The target is a CHY-type domain-containing protein from the Terrabacteria group: MPKVYGATVDQETRCTHYNTPFDVIAIKFKCCHKYYPCFKCHNESEKHRPKRWHSDEFDERAILCGVCGYEMPIETYMMTESCPECEAHFNNRCKFHYHHYFEI

The starting binder is a nanobody, numbered sequentially along its chain: QLQLVESGGGLVQPGGSLRLSCEASGFISDDDVNGWYRQAPGKQRELVAFIFGRDITIYADSVKGRFTISRDNAKNTVYLQMNSLRPEDTAIYYCATKLSSEDEGTPAKVYWGKGTPVTVSS

A model of the two together, with the target as the first chain:
Amino acid sequence: MPKVYGATVDQETRCTHYNTPFDVIAIKFKCCHKYYPCFKCHNESEKHRPKRWHSDEFDERAILCGVCGYEMPIETYMMTESCPECEAHFNNRCKFHYHHYFEI
Amino acid sequence: QLQLVESGGGLVQPGGSLRLSCEASGFISDDDVNGWYRQAPGKQRELVAFIFGRDITIYADSVKGRFTISRDNAKNTVYLQMNSLRPEDTAIYYCATKLSSEDEGTPAKVYWGKGTPVTVSS
């Protein structure tokens, strides 16, 4: 499993900001190529301004399942309810946060 | 509870065109992710295209330049225009919708249609 930075609270990439049972993903940030559980974790930890993935980059494997360590393309993540490898369910609210990570 | 119904499939010659429609039983919006998948016999279901927001479209490499996804929110319908069809496009085509929700702590949900068969053959 890749290293996950930020204010993690368990082994499945939950953080102090988002820790429901379904908050099991981490996002690789375009600006630094590090995995963080959420944009707040990134912005609290890093001094640089975040960069967002453009839609022509959505084939990048920038989404980590915190349950099994599977890394998936952004486009796969955007149209899935659960991890393709281990079937762990993802949070329904992640869609409201897409604009922090992706140019939409 | 959302129902998706595909239509427009059928038998077509190579080089021909088809337009698939996916009608939703409830409202869809720019905040939803709407897409088309296909599954050929003996293969895994694969993404064909999805649309999100006003102008974000993603296409599988095998269909770029030939297929166009679009959405009509007033009709609760998603379309797939398929041009220059090839025998390898033969599959059952499924529409799918990932609805947006403000509910905190609920699992994500993707709704699937029953599929519409497309056969491209001489």

All structures and binding effects described here are computed predictions, not measurements.

What happens when N34S and F52I are made together? The binder's Asn34, in CDR1, grazes target Met79, while its Phe52, in CDR2, rests against target Met78, Tyr98 and Ile104.

The pair is expected to enhance affinity greatly, and this mutant becomes the parent for further edits. Both new residues keep the old partners, and binder Val110 gains contact with target Met79. Isoleucine may fit the hydrophobic patch better than a rigid ring, but this mutant cannot separate the two edits.

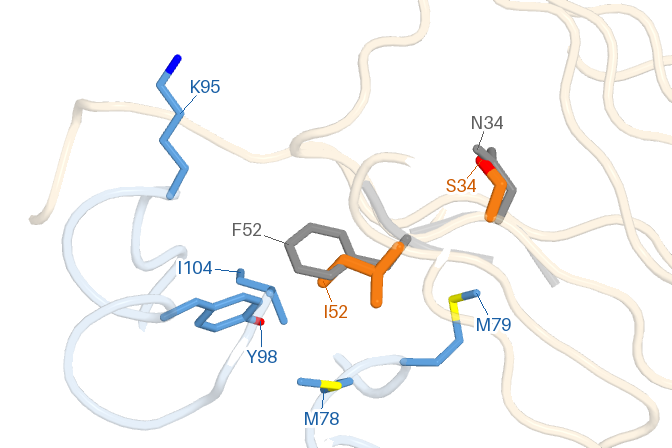
F52I and N34S near target Met78, Met79, Tyr98 and Ile104, with old side chains gray, new ones orange and target residues blue. Here and below, any dashes link polar atoms that lie close in one sampled model; only those that persist from model to model count as bonds in the text.

What does A108R do? Ala108, in CDR3, lies against target Glu81, and its backbone hydrogen-bonds to target His89 and Phe90.

This edit is expected to reduce affinity sharply. No reliable binding pose emerges, perhaps because the closely paired backbones leave little room for a long side chain.

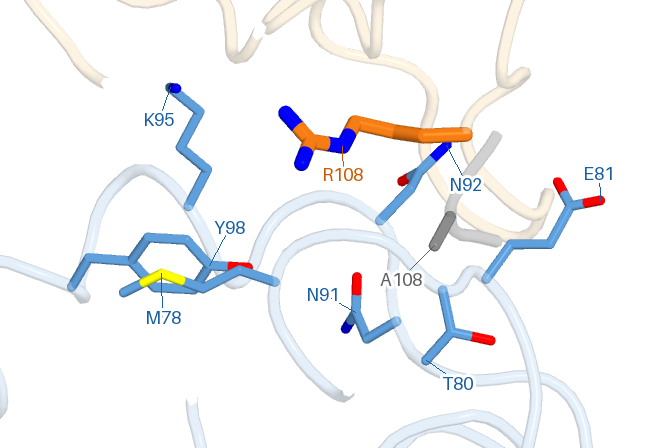
A108R with target Thr80, Glu81, Asn91 and Asn92.

How does A96M fare? The binder's Ala96, at the base of CDR3, touches target Met79.

A large loss of affinity is expected. The mutant cannot be placed on the target with confidence; methionine may overfill a space suited to a methyl group.

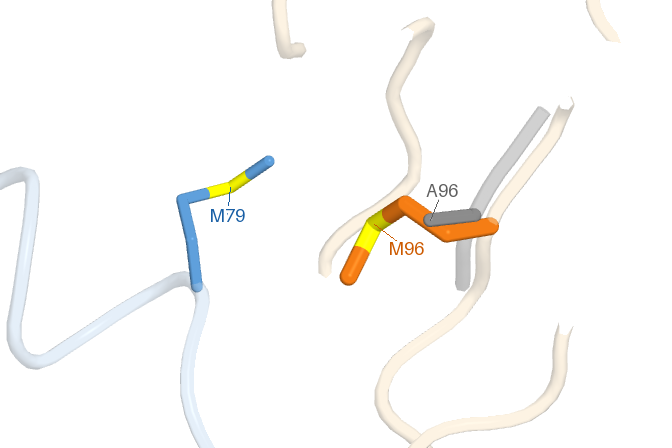
A96M beside target Met79.

What if A96Y puts a ring where that alanine meets target Met79?

Tyrosine is also expected to reduce affinity greatly. The binding arrangement is again uncertain, consistent with a size limit here.

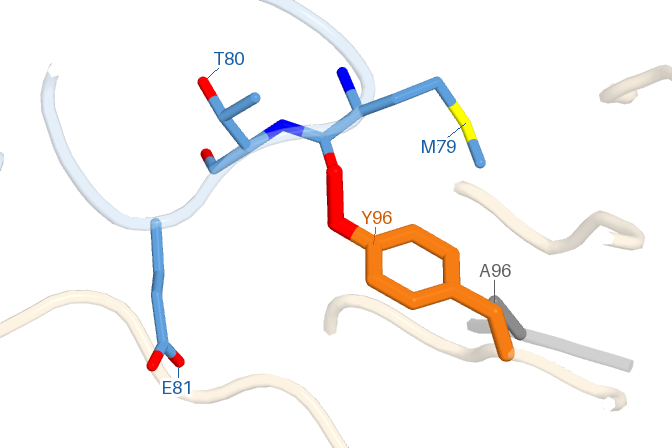
A96Y with target Met79, Thr80 and Glu81.

What follows from V110H? Val110, in CDR3, contacts target Met79 and Thr80, and its backbone hydrogen-bonds to target Glu81.

Predicted affinity falls steeply, and no dependable complex is modelled. The larger, more polar histidine may fit poorly where valine nestles.

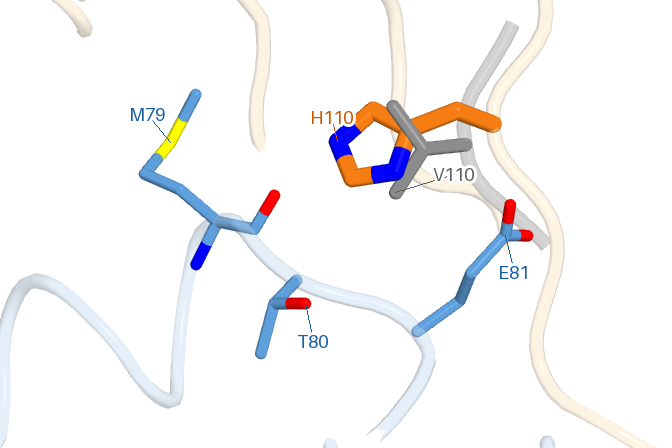
V110H with target Met79, Thr80 and Glu81.

How do the CDR3 edits T97V and E104F act together? Thr97 brushes target Met79, and Glu104 only just reaches target Tyr18 and His97.

Together they are expected to reduce affinity greatly. Val97 has no stable target partner, Phe104 leans on target Arg93, and binder Ser101 gains contact with target Asn92. These contacts do not explain the loss, and neither edit can be blamed alone.

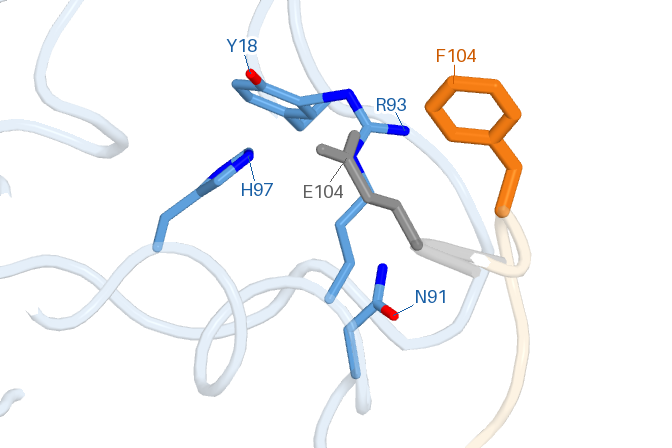
E104F with target Tyr18, Asn91, Arg93 and His97.

What comes of pairing A96F with E104T? In the parent, Ala96 sits against target Met79, and Glu104 skims target Tyr18 and His97.

Affinity is expected to drop far below the parent's. The model gives no trustworthy pose from which to read contacts. Crowding at position 96 would agree with the methionine and tyrosine mutants, although E104T may contribute too.

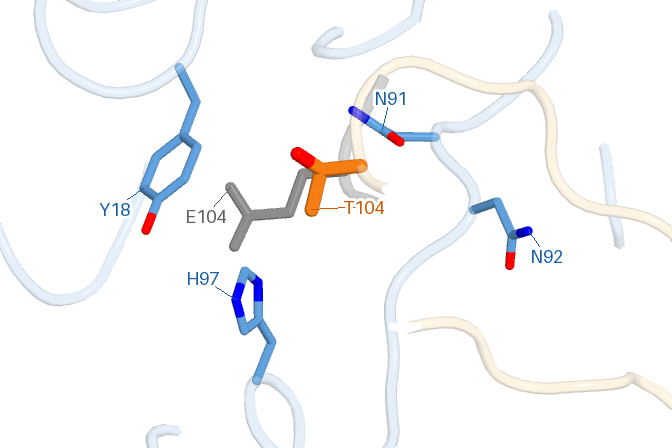
E104T with target Tyr18, Asn91, Asn92 and His97.

What about S101Y? Ser101, in CDR3, makes only glancing contact with target Asn92, Arg93 and Cys94.

The mutant is expected to bind far more weakly than the parent. Tyr101 does settle against target Asn92, so the contacts offer no clear cause. A bulky ring might disturb the shape of the loop.

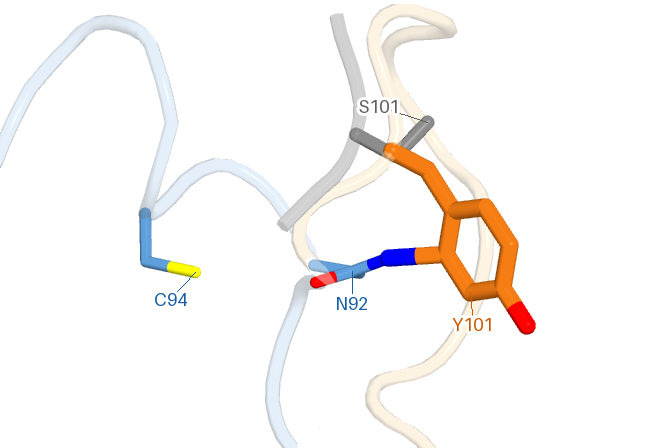
S101Y with target Asn92 and Cys94.

How does V110T compare with the parent? The binder's Val110 rests on target Met79 and Thr80, with a hydrogen bond from its backbone to target Glu81.

Threonine is expected to reduce affinity sharply, and the model finds no convincing way to dock it. It has nearly the shape of valine, with a hydroxyl in place of one methyl. Taken with the histidine mutant, this suggests that the position needs a nonpolar surface and that a similar size is not enough.

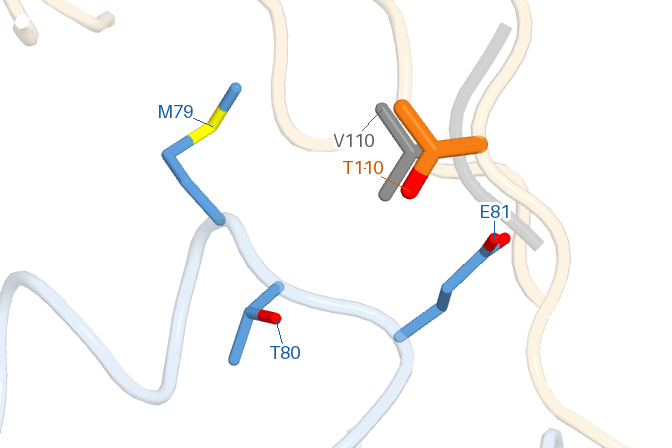
V110T with target Met79, Thr80 and Glu81.

What is the effect of I58M? The binder's Ile58, in CDR2, lies against target Phe58 and Glu75.

The edit is expected to reduce affinity. Met58 keeps target Glu75 but loses target Phe58. Elsewhere, binder Ile52 parts from target Tyr98, and binder Val110 from target Met79. A flexible, unbranched chain may cover the target's aromatic ring less well than isoleucine does.

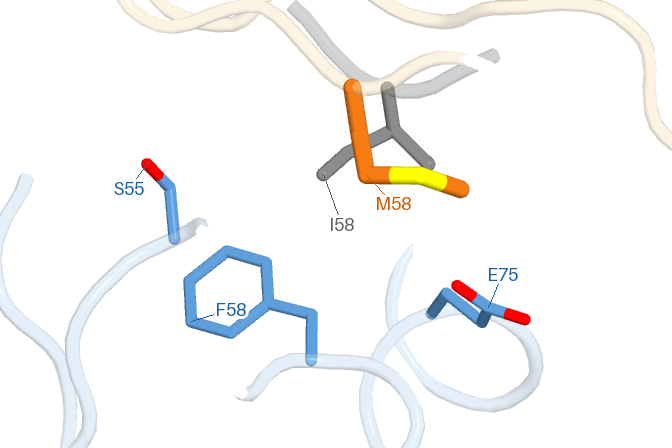
I58M with target Ser55, Phe58 and Glu75.

Where does A108Q lead? The binder's Ala108 touches target Glu81 while its backbone bonds to target His89 and Phe90.

A large reduction in affinity is expected, and the complex cannot be modelled reliably. Neutral glutamine fares like charged arginine, so size is a likelier cause than charge.

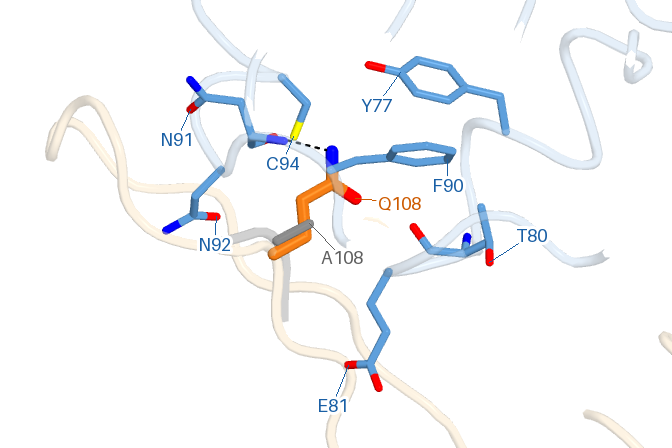
A108Q with target Thr80, Glu81, Phe90 and Asn92.

What do S100R and E104L do in combination? Both sit in CDR3, where Ser100 grazes target Lys95 and Glu104 lightly meets target Tyr18 and His97.

The combination is expected to reduce affinity. Arg100 hydrogen-bonds to the backbone of target Lys95 and lies along that residue and target Tyr98. Leu104 contacts target Arg93, and the backbone of binder Ser101 gains a hydrogen bond to target Asn92. These added contacts leave the result unexplained. One possibility is that adding a positive charge and removing a negative one is unfavorable near target Arg93 and Lys95, but the two edits are not tested apart.

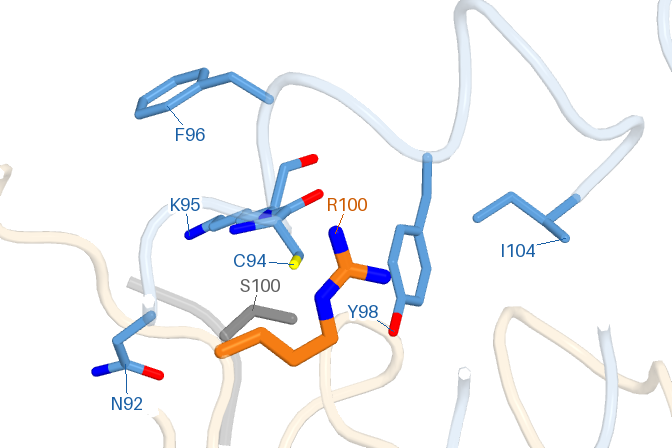
S100R with target Asn92, Lys95 and Tyr98.

How does the binder respond to L99K? Its Leu99, in CDR3, has only a faint contact with target Asn92.

Lysine is expected to enhance affinity, so L99K joins N34S and F52I in the parent. Lys99 has the same faint contact, which does not account for the gain. A charged side chain may simply suit a position that buries so little against the target.

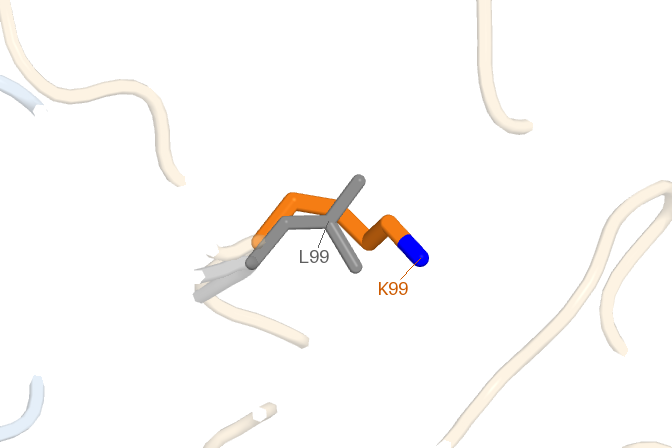
L99K, with no target residue close enough to be drawn.

What does I58M do in the parent that carries Lys99? Here the binder's Ile58 touches target Ser55, Phe58 and Glu75.

This time it is expected to reduce affinity greatly. Met58 retains only target Glu75. Binder Phe50 gains target Met79, while binder Ile52, Ser100 and Val110 lose target Tyr98, Phe96 and Met79, respectively. Both methionine mutants give up target Phe58, which supports the idea that this contact matters.

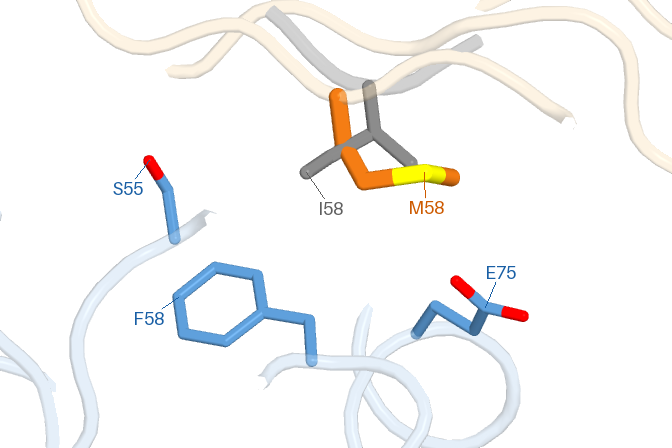
I58M beside target Ser55, Phe58 and Glu75.

What if I52F restores the starting residue in CDR2? The parent's Ile52 contacts target Met78, Lys95, Tyr98 and Ile104.

The reversal is expected to reduce affinity. Phe52 keeps all of those partners but Lys95, and the loss comes despite new hydrogen bonds from binder Glu104 to target His97 and from the backbone of binder Gly105 to target Asn91. This mutant isolates position 52 and suggests that a branched aliphatic chain fits the patch better than a ring. The contribution of N34S remains unknown.

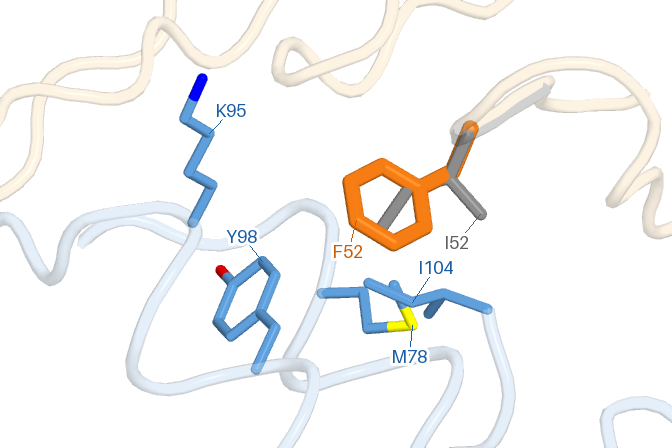
I52F with target Met78, Lys95, Tyr98 and Ile104.

What results from A96L with T106L? The binder's Ala96 touches target Met79. Its Thr106, further along CDR3, pairs backbone to backbone with target Asn92 and also hydrogen-bonds to it through the side chain.

Much lower affinity is expected, and no credible pose is found. Leucine may crowd position 96, as other large residues seem to, and at 106 it lacks threonine's hydroxyl. Either edit or both could be responsible.

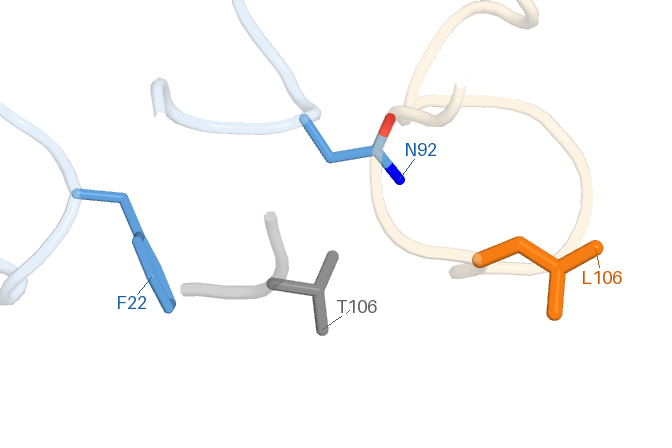
T106L, laid onto the parent's pose, with target Phe22 and Asn92.

How does I58Y fare? The parent's Ile58 sits against target Ser55, Phe58 and Glu75.

It is expected to enhance affinity, and the edit is kept. Tyr58 holds target Phe58 and Glu75, though not Ser55. Binder Phe50 gains target Phe58 and Met79, and binder Lys98 settles against target Thr80. Binder Ile52, Ser100 and Val110 lose the same contacts as in the second I58M mutant, so those losses alone are unlikely to decide the outcome. The difference may be an aromatic cluster, with binder Tyr58 and Phe50 both meeting target Phe58.

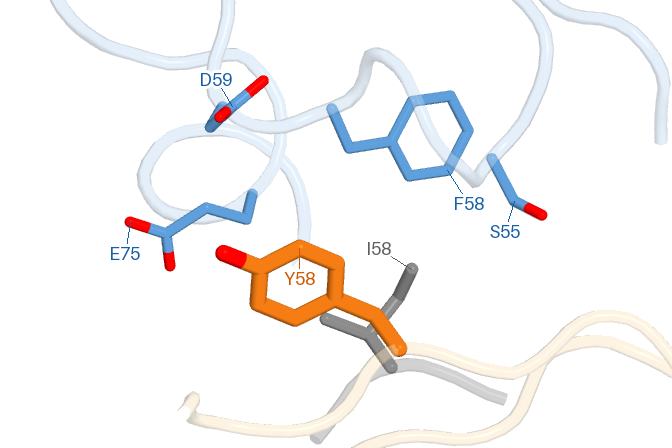
I58Y with target Ser55, Phe58, Asp59 and Glu75.

The best design carries N34S, F52I, I58Y and L99K, has a confidently modelled interface, and is expected to bind far more strongly than the start: QLQLVESGGGLVQPGGSLRLSCEASGFISDDDVSGWYRQAPGKQRELVAFIIGRDITYYADSVKGRFTISRDNAKNTVYLQMNSLRPEDTAIYYCATKKSSEDEGTPAKVYWGKGTPVTVSS

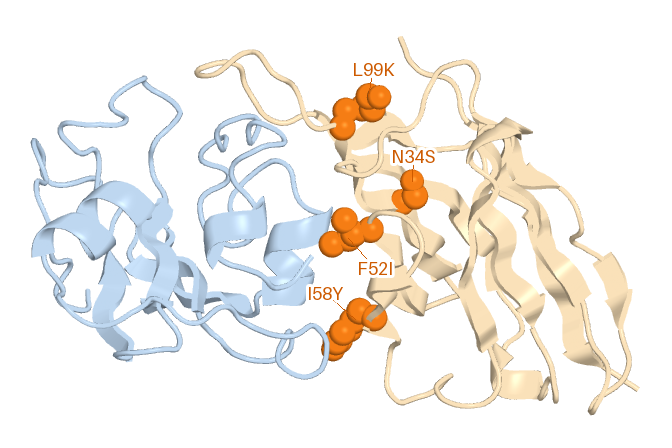
The final complex, with the target pale blue, the binder pale orange and the side chains that differ from the start as orange spheres.

The predictions favor a binder that covers the target's helical Met78 and Met79 with hydrophobic side chains, here the binder's Val33, Tyr37, Phe50 and Ile52. Isoleucine is preferred to phenylalanine at binder position 52. At binder position 58, facing target Phe58 and Glu75, tyrosine ranks above isoleucine and methionine below it.

In CDR3, the favored design relies on hydrogen bonds involving the backbone: Lys98 reaches target Tyr77 and Thr80, while Thr106, Ala108 and Val110 bond to target Asn92, Phe90 and Glu81, respectively. The predictions favor small alanines at binder positions 96 and 108, nonpolar valine at 110, serine over tyrosine at 101 and lysine over leucine at 99. They argue against bulk at 96 or 108 and polar side chains at 110. Every mutant replacing binder Glu104 also ranks lower, though each carries a second edit, so keeping it is the cautious choice.